The target here is a DUF4440 domain-containing protein from Bacteroidota.

Target sequence: MKTLTVALILIASFCSYTAAEAQIDTTSYPTERQQIRALMRQRRPSEPIDCSDFIAVGPKGDISFSHKEWLAVQAKEKLVFKSVRALPGHEFIRIYDGTMAVVNFLAEVQLVVDDRDLAIKVRRLEVYHKEPTGWCRVAGQGTEVDEKLFPVKSN
Starting binder, a 65-residue minibinder: GFFLNLNFNIDPDDDIEMYFKIYENDDGNIVVVVRYKDGDLTYTYYIVYDEDGDIIYEKKIIKPT

Predicted complex (target, then binder):
Amino acid sequence: MKTLTVALILIASFCSYTAAEAQIDTTSYPTERQQIRALMRQRRPSEPIDCSDFIAVGPKGDISFSHKEWLAVQAKEKLVFKSVRALPGHEFIRIYDGTMAVVNFLAEVQLVVDDRDLAIKVRRLEVYHKEPTGWCRVAGQGTEVDEKLFPVKSN
Amino acid sequence: GFFLNLNFNIDPDDDIEMYFKIYENDDGNIVVVVRYKDGDLTYTYYIVYDEDGDIIYEKKIIKPT
Repeated sequence: MKTLTVALILIASFCSYTAAEAQIDTTSYPTERQQIRALMRQRRPSEPIDCSDFIAVGPKGDISFSHKEWLAVQAKEKLVFKSVRALPGHEFIRIYDGTMAVVNFLAEVQLVVDDRDLAIKVRRLEVYHKEPTGWCRVAGQGTEVDEKLFPVKSN
Repeated sequence: GFFLNLNFNIDPDDDIEMYFKIYENDDGNIVVVVRYKDGDLTYTYYIVYDEDGDIIYEKKIIKPT
């Protein structure tokens, strides 16, 4: 009697993969990391944190090449930000060569546009560069999070 | 959609809610108003920029919340 049939039954049991969790470096360059956080906490609105070659991309796909140009665009939009608050647990600061920082974070935003109240979430990407005079922001862009259209898994 | 390019940063560990408004006044100058609460105090900044982007007026107001 040939027993060839028994070998095919045992294959279906391997359902679990244990994936190693990806690690994001949160500890290297501790001095530079503290400098970026101090810049992010700076509470003097008349002292811009932007580099002279700052580029911002707006929600219409528009581009501003300076802090001054960005202010002029914002003034024409007549936006009121009633509340802007960063959400804990969503900040990532990645530092390369001690001279470039890529920052991601998530913010809750309550704003008024055309007399309508809106409550949105914005996922931010900001890039910082260390110049001889200190750190400044070279790029800023945000993406509105549409959880109804694109449900988001927690990772 | 909207995104934020602010003169000041938001830090998740700081738990501070920021109000701000940017508009053009009747003189054609750009006005920036920033308000936030920190502890028992409310901070308000009022900044006026001329057409060249230079600050021509700045006032900081600190009041009890």

Every structure and every ranking below is a computed prediction of interface quality, and no experiment stands behind any of them.

Step 1 was I10K + K21R + E58D, tried on the starting design, which serves as the template until something beats it. As a result of the three mutations, predicted affinity toward the target was lost, by a clear but not drastic margin. Binder I10 sits in the long N-terminal loop and had rested against target V84 and A86. K10 kept V84, lost A86 and paired backbone to backbone with M40. In strand 1, R21 stayed against V80 just as K21 had, and in strand 4, D58 kept the hydrogen bond to S46. The largest chemical change was a charge replacing a greasy side chain beside V84 and A86, which may be what hurt, though the three were never separated. The template stayed as it was.

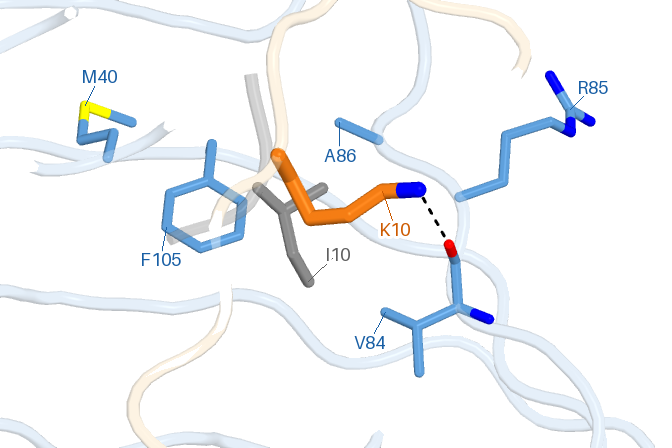
Close-up of I10K, with the old side chain in gray, the new one in orange and target residues M40, V84, R85, A86 and F105 in blue. In every panel, a dashed line is a polar contact in that particular model; a bond that most other predictions lack is treated as absent in the text.

Step 2 was P12M + Y19F. The double mutant's predicted binding to the target paralleled the template's. P12, also in the N-terminal loop, had touched A86 and E91; M12 kept both and reached M40, I93, V103 and F105 as well. In strand 1, F19 held the same V80 and K82 contacts as Y19, so the tyrosine hydroxyl was probably doing little there. Elsewhere, F2 let go of L111 and I120, which might have offset the gains around M12. The template was kept.

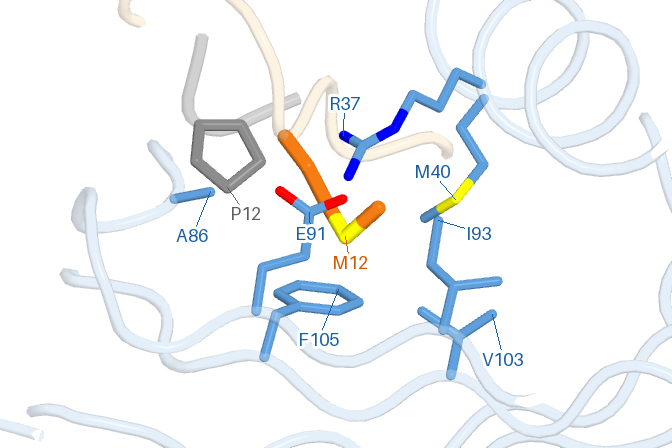
Close-up of P12M beside target residues R37, M40, A86, E91, I93, V103 and F105.

Step 3 was Y19W + I22V + Y45R. Together they weakened predicted binding severely. In the template, Y19 lay on V80 and K82, its strand 1 neighbor I22 filled in against W70, Q74 and A75, and Y45 in strand 3 touched P45 and hydrogen-bonded to the backbone of R43. The model could not settle on a clear pose for the variant, so there are no new contacts to read. One plausible problem is Y45R, which puts a positive charge near R43 and R44, but the blame can't be assigned among the three. The template was unchanged.

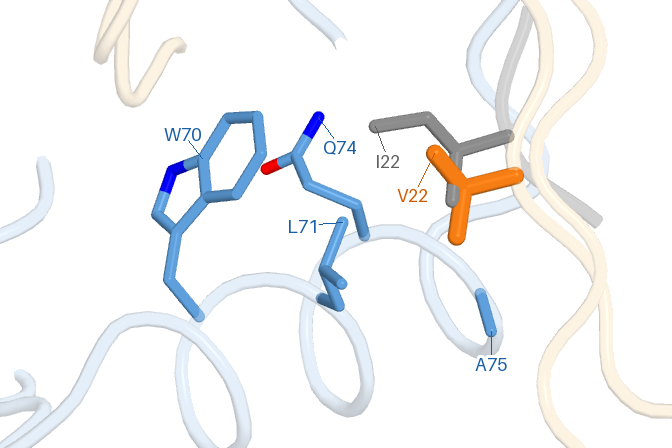
Close-up of I22V with target residues W70, L71, Q74 and A75.

Step 4 was G1N alone. When you make this mutation, predicted binding to the target stays put. G1 is the first residue of the binder and only grazed P59 and E144; N1 grazed E144 alone. Small shifts appeared elsewhere: N7 gained a hydrogen bond to D50, while Y45 lost its bond to the R43 backbone. A position with so little contact probably has little to give or lose. The template carried on without it.

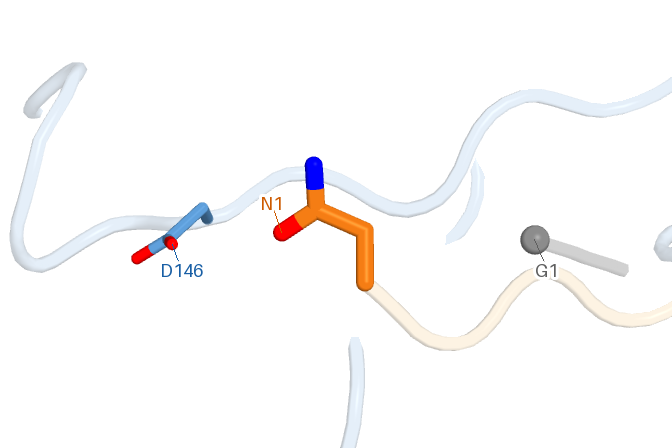
Close-up of G1N, with the old binder laid onto the new pose and target residue D146 drawn.

Step 5 was F2Y + P12I. As a result of this pair, predicted affinity toward the target was gained, and by a large margin. F2, near the start of the N-terminal loop, had packed against L111, V113 and I120. Y2 kept only V113 but added a hydrogen bond to D114, something phenylalanine's side chain cannot do. P12 had touched A86 and E91; I12 kept those and added R37, M40, I93 and F105. Extra hydrophobic contact at 12 and the new polar bond at 2 may both have helped, but the pair was not split. Both mutations went into the template.

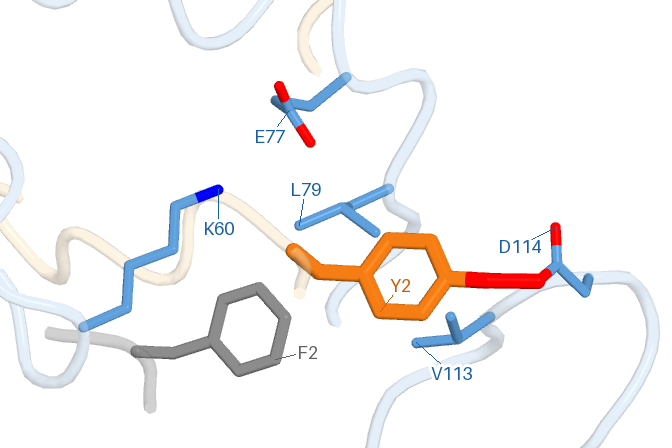
Close-up of F2Y, with the old binder laid onto the new pose and target residues K60, E77, L79, V113 and D114 drawn.

Step 6 was N5V + I16M. The double mutant's predicted binding fell far below the template's. N5, in the N-terminal loop, had been well occupied: it lay against G58 and W70, hydrogen-bonded to D62, and made a backbone hydrogen bond to W70. I16, further along the loop, only skimmed R43, V84 and R85. No reliable pose came back. Valine cannot make the side-chain hydrogen bond to D62, which is a likely part of the trouble, though I16M came along with it. Neither mutation was kept.

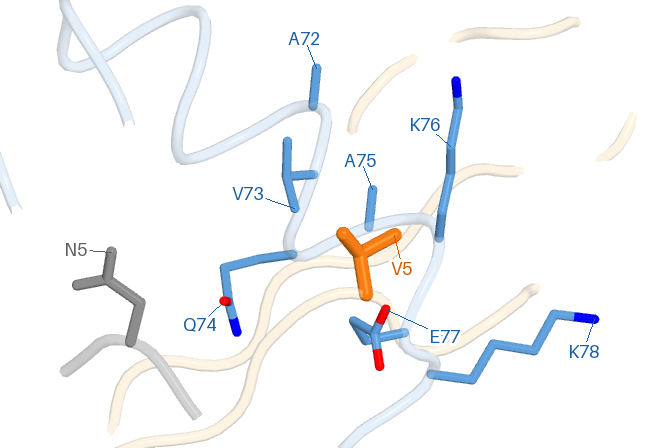
Close-up of N5V, with the variant laid onto the earlier design's pose and target residues A72, V73, Q74, A75, K76, E77 and K78 drawn.

Step 7 was F20Y + E24S + E51F. The trio weakened predicted binding drastically. F20, in the middle of strand 1, paired backbone to backbone with F81 and packed on F81 and V84. E24, at the end of that strand, merely brushed A75, and E51, in a loop, merely brushed K68. The variant's pose was too uncertain to interpret, and the old contacts don't show which mutation was responsible. The template stood.

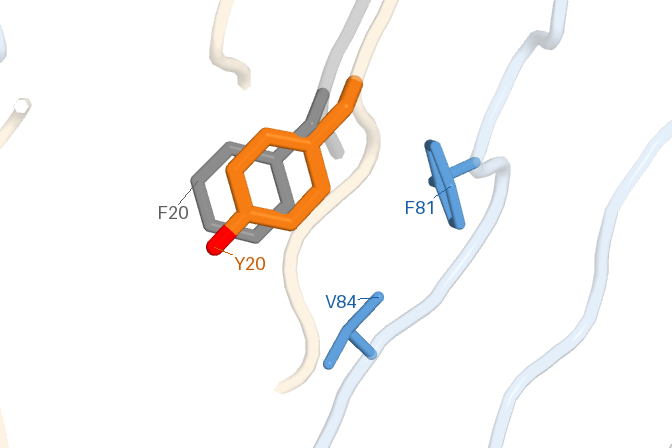
Close-up of F20Y, with the variant laid onto the earlier design's pose and target residues F81 and V84 drawn.

Step 8 was F3E alone. If you make F3E in this binder, predicted binding to the target holds level. F3, in the N-terminal loop, had spread over K60, D62, V73 and E77. E3 lost that packing and ended up close to D62, a like charge. That looks unfavorable on paper, yet the ranking hardly moved, and the contacts don't explain why. F3 stayed in the template.

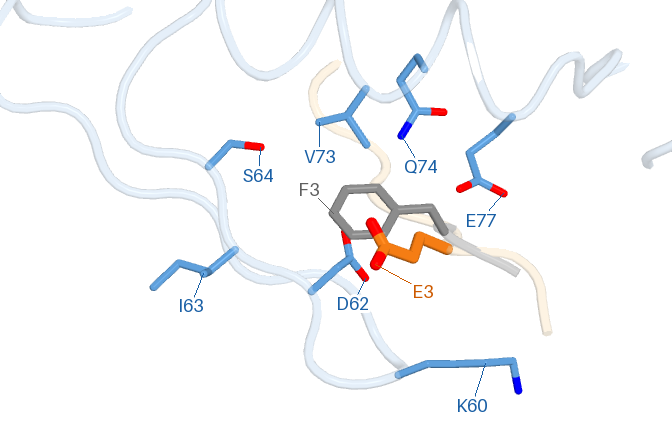
Close-up of F3E with target residues K60, D62, I63, S64, V73, Q74 and E77.

Step 9 was L4R + F8I. As a result of the two, predicted affinity toward the target was heavily lost. L4 had nestled among P59, F81, L111 and I120. R4 held on to F81, reached E77 and L79, and formed a salt bridge with E77. F8, further along the same loop, had packed on W70 and F81; I8 kept W70, swapped F81 for V84 and retained the backbone hydrogen bond to R137. The new salt bridge probably did not repay the lost greasy contact at 4, though F8I may share the blame. The template was untouched.

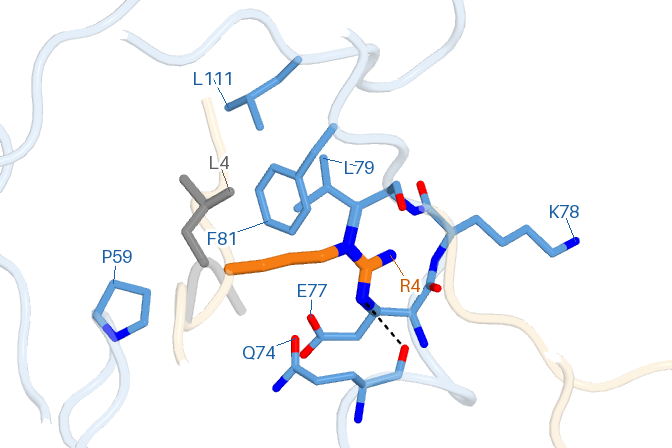
Close-up of L4R with target residues P59, Q74, E77, K78, L79, F81 and L111.

Step 10 was G53I alone. The variant's predicted binding to the target outperformed the template's, by a plain margin. G53 sits in the loop before strand 4 and had scarcely met K68. I53 packed against K68, and its neighbor D54 gained a salt bridge to the same lysine. A larger side chain covering the lysine is the likeliest reason. I53 joined the template.

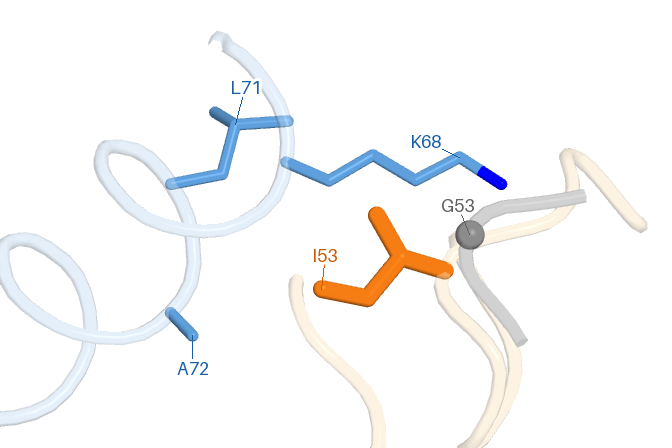
Close-up of G53I with target residues K68, L71 and A72.

Step 11 was N5I alone. It weakened predicted binding drastically. In this template N5 packed on W70; with I5 the model found no trustworthy pose. Since nothing else changed, the loss belongs to this position: an aliphatic side chain seems unable to stand in for the polar amide. N5 was retained.

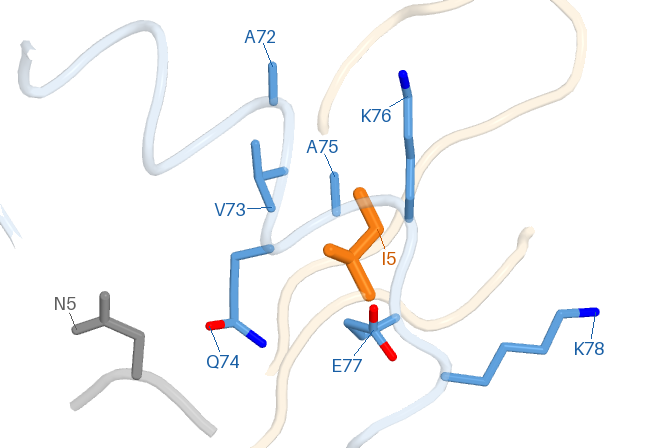
Close-up of N5I, with the variant laid onto the earlier design's pose and target residues A72, V73, Q74, A75, K76, E77 and K78 drawn.

Step 12 was Y2F + Y19E + I55E. With all three in this binder, predicted binding to the target went down a long way. Y2 had packed on L79 and V113, Y19 on V80 and K82, and I55, in the loop before strand 4, on S46. The pose was lost, so there is nothing to compare afterward. Two hydrophobic contacts were traded for negative charges, a plausible cause, but no single mutation can be singled out. The template did not change.

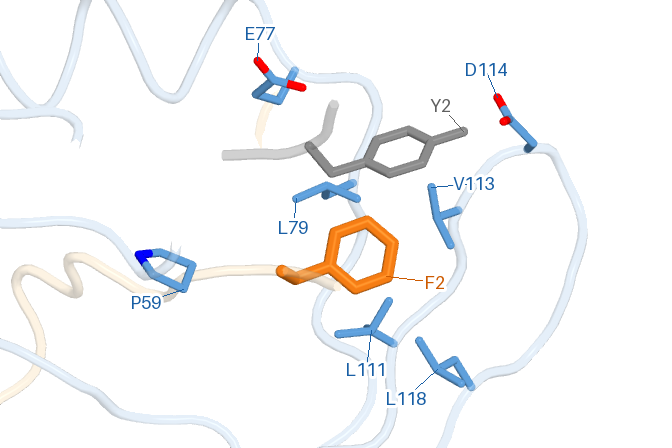
Close-up of Y2F, with the variant laid onto the earlier design's pose and target residues P59, E77, L79, L111, V113, D114 and L118 drawn.

Step 13 was L6Q + E58N. As a result of this pair, predicted affinity toward the target was lost on a large scale. L6, in the N-terminal loop, had packed on F81, V122 and R124; Q6 kept only the backbone hydrogen bond to R124. In strand 4, N58 kept the hydrogen bond to S46 but gave up E58's salt bridge with R44, since asparagine carries no charge. Either loss could matter, and they weren't tested apart. Both original residues stayed.

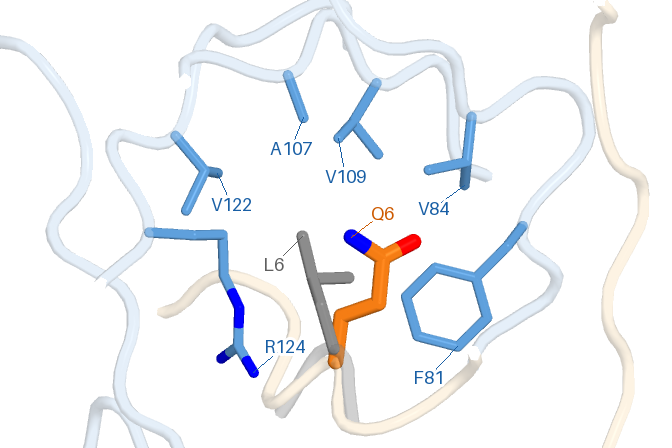
Close-up of L6Q with target residues F81, V84, A107, V109, V122 and R124.

Step 14 was L4F + I16T + V33I. The triple mutant's predicted binding to the target surpassed the template's, again by a plain margin. L4 had been touching P59 and I120; F4 covered those plus F81, L111 and V122. T16 grazed the same R43, V84 and R85 as I16, and position 33, in strand 2, had no steady target contact before or after. The broad aromatic ring at 4 is the likeliest contributor, though that remains an inference. All three mutations were carried forward.

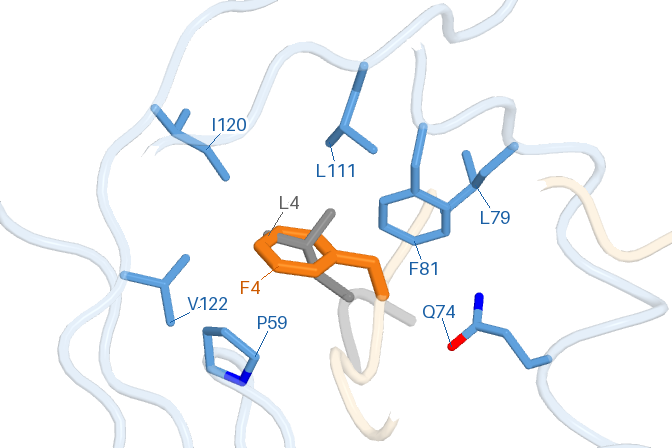
Close-up of L4F with target residues P59, Q74, L79, F81, L111, I120 and V122.

Step 15 was L6P + F20Y. The pair improved predicted binding, clearly though not hugely. L6 had packed on F81, V84 and V109 with a backbone hydrogen bond to R124; P6 touched P59 and V109 and dropped that bond. Y20 kept everything F20 had, namely the backbone pairing with F81 and the packing on F81 and V84. On contacts alone, this gain isn't explained. Proline's rigidity may have steadied the loop, but that is a guess. P6 and Y20 entered the template.

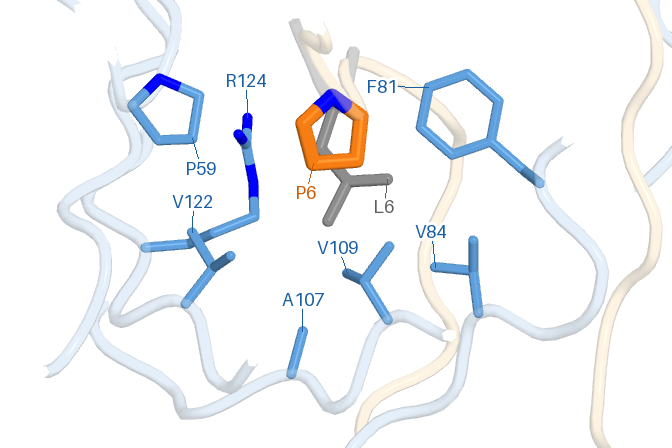
Close-up of L6P with target residues P59, F81, V84, A107, V109, V122 and R124.

Step 16 was E58P alone. Put E58P in this binder and predicted binding to the target goes down sharply. E58 had hydrogen-bonded to S46 from strand 4, and the variant gave no dependable pose. Proline's side chain cannot hydrogen-bond, and proline also fits poorly within a strand, so either could be behind the loss. E58 was kept.

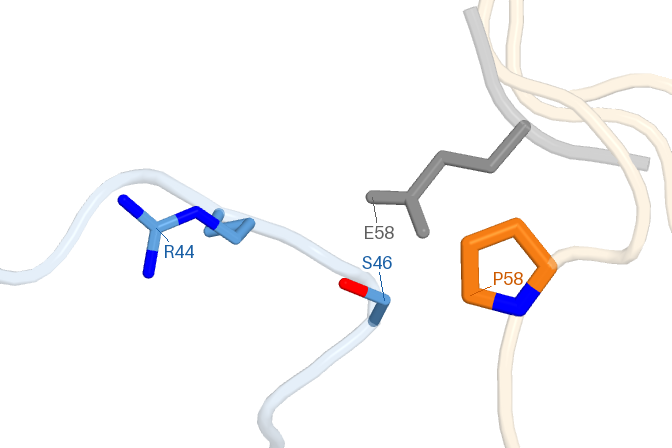
Close-up of E58P, with the variant laid onto the earlier design's pose and target residues R44 and S46 drawn.

Step 17 was Y20K + I53L. As a result of the two, predicted affinity toward the target was lost, and badly. K20 preserved the backbone pairing with F81 and some packing on it, but lost V84. L53 rested on K68 just as I53 had. A charged lysine is a poor match for the hydrophobic F81 and V84, which probably counted against it, although I53L cannot be cleared. The template held.

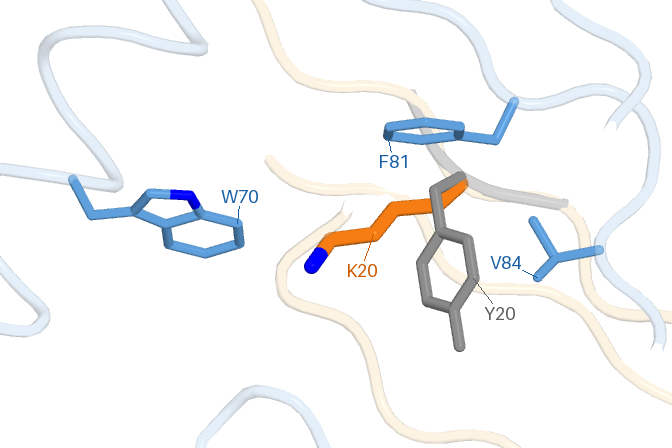
Close-up of Y20K with target residues W70, F81 and V84.

Step 18 was N5D + I47T. The double mutant's predicted binding fell far short of the template's. N5 had packed on G58 and W70, with backbone hydrogen bonds to W70 and Q74. D5 turned to P59, R124 and G142 instead, forming a salt bridge with R124 and a hydrogen bond to the G142 backbone. In strand 3, T47 kept P45 but lost S46. The new charged contact apparently did not make up for leaving W70, with I47T as a possible accomplice. Neither was adopted.

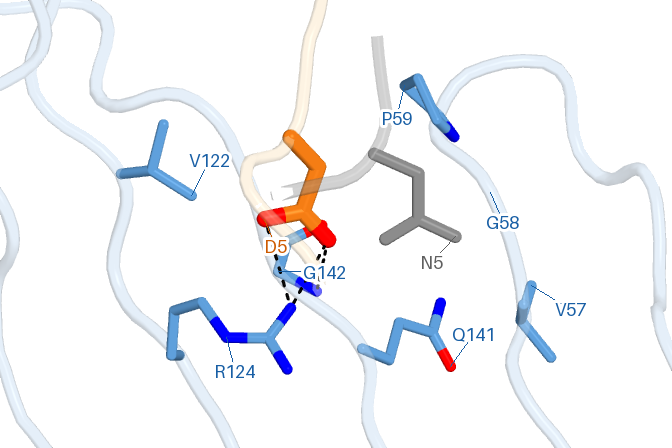
Close-up of N5D with target residues V57, G58, P59, V122, R124, Q141 and G142.

The overall best was therefore the template from step 15, which carries F2Y, L4F, L6P, P12I, I16T, F20Y, V33I and G53I, and is predicted to bind far better than the start.

Final binder: GYFFNPNFNIDIDDDTEMYYKIYENDDGNIVVIVRYKDGDLTYTYYIVYDEDIDIIYEKKIIKPT

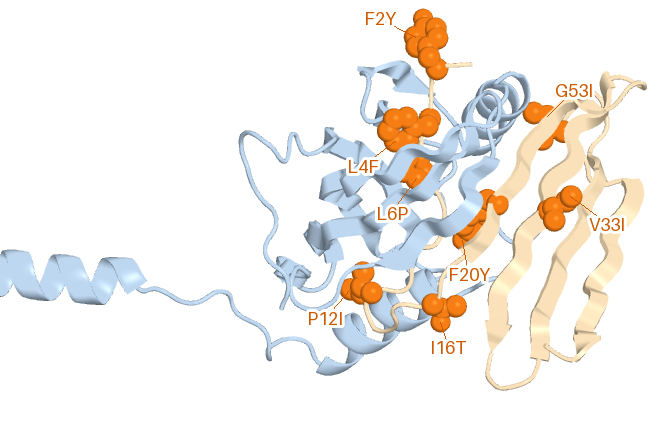
The whole final complex, with the target in pale blue, the binder in pale orange and the side chains that differ from the start as orange spheres.

So what do the predictions favor against this target? Mostly a well-fitted N-terminal loop. Position 4 wants a large hydrophobic side chain, ideally aromatic, among P59, F81, L111, I120 and V122; arginine there came with a heavy loss. Position 12 suits isoleucine, against M40, I93 and F105, though methionine reached much the same area without a gain. Position 10 also looks hydrophobic, with lysine a doubtful choice.

Position 5 gives the firmest warning: keep asparagine beside W70. Isoleucine failed there on its own, and valine and aspartate failed in combinations. At position 6, proline was part of a gain and glutamine part of a loss. Positions 1 and 3 tolerated change.

In strand 1, position 20 favors an aromatic against F81 and V84. Tyrosine appeared in one losing set and one winning one, so it is acceptable in the final context, while lysine looks risky. Position 19 accepted phenylalanine in place of tyrosine; tryptophan and glutamate appeared only in losing sets.

At the other end, isoleucine at 53 covers K68, and E58 should keep its link to S46, with proline clearly to be avoided. The target also shows a basic face, and in the final model D11, D13, D14, D15 and D54 form salt bridges with R43, R37, R43, R85 and K68 respectively. None of those acids was ever mutated, so keeping them is sensible chemistry, not a tested lesson.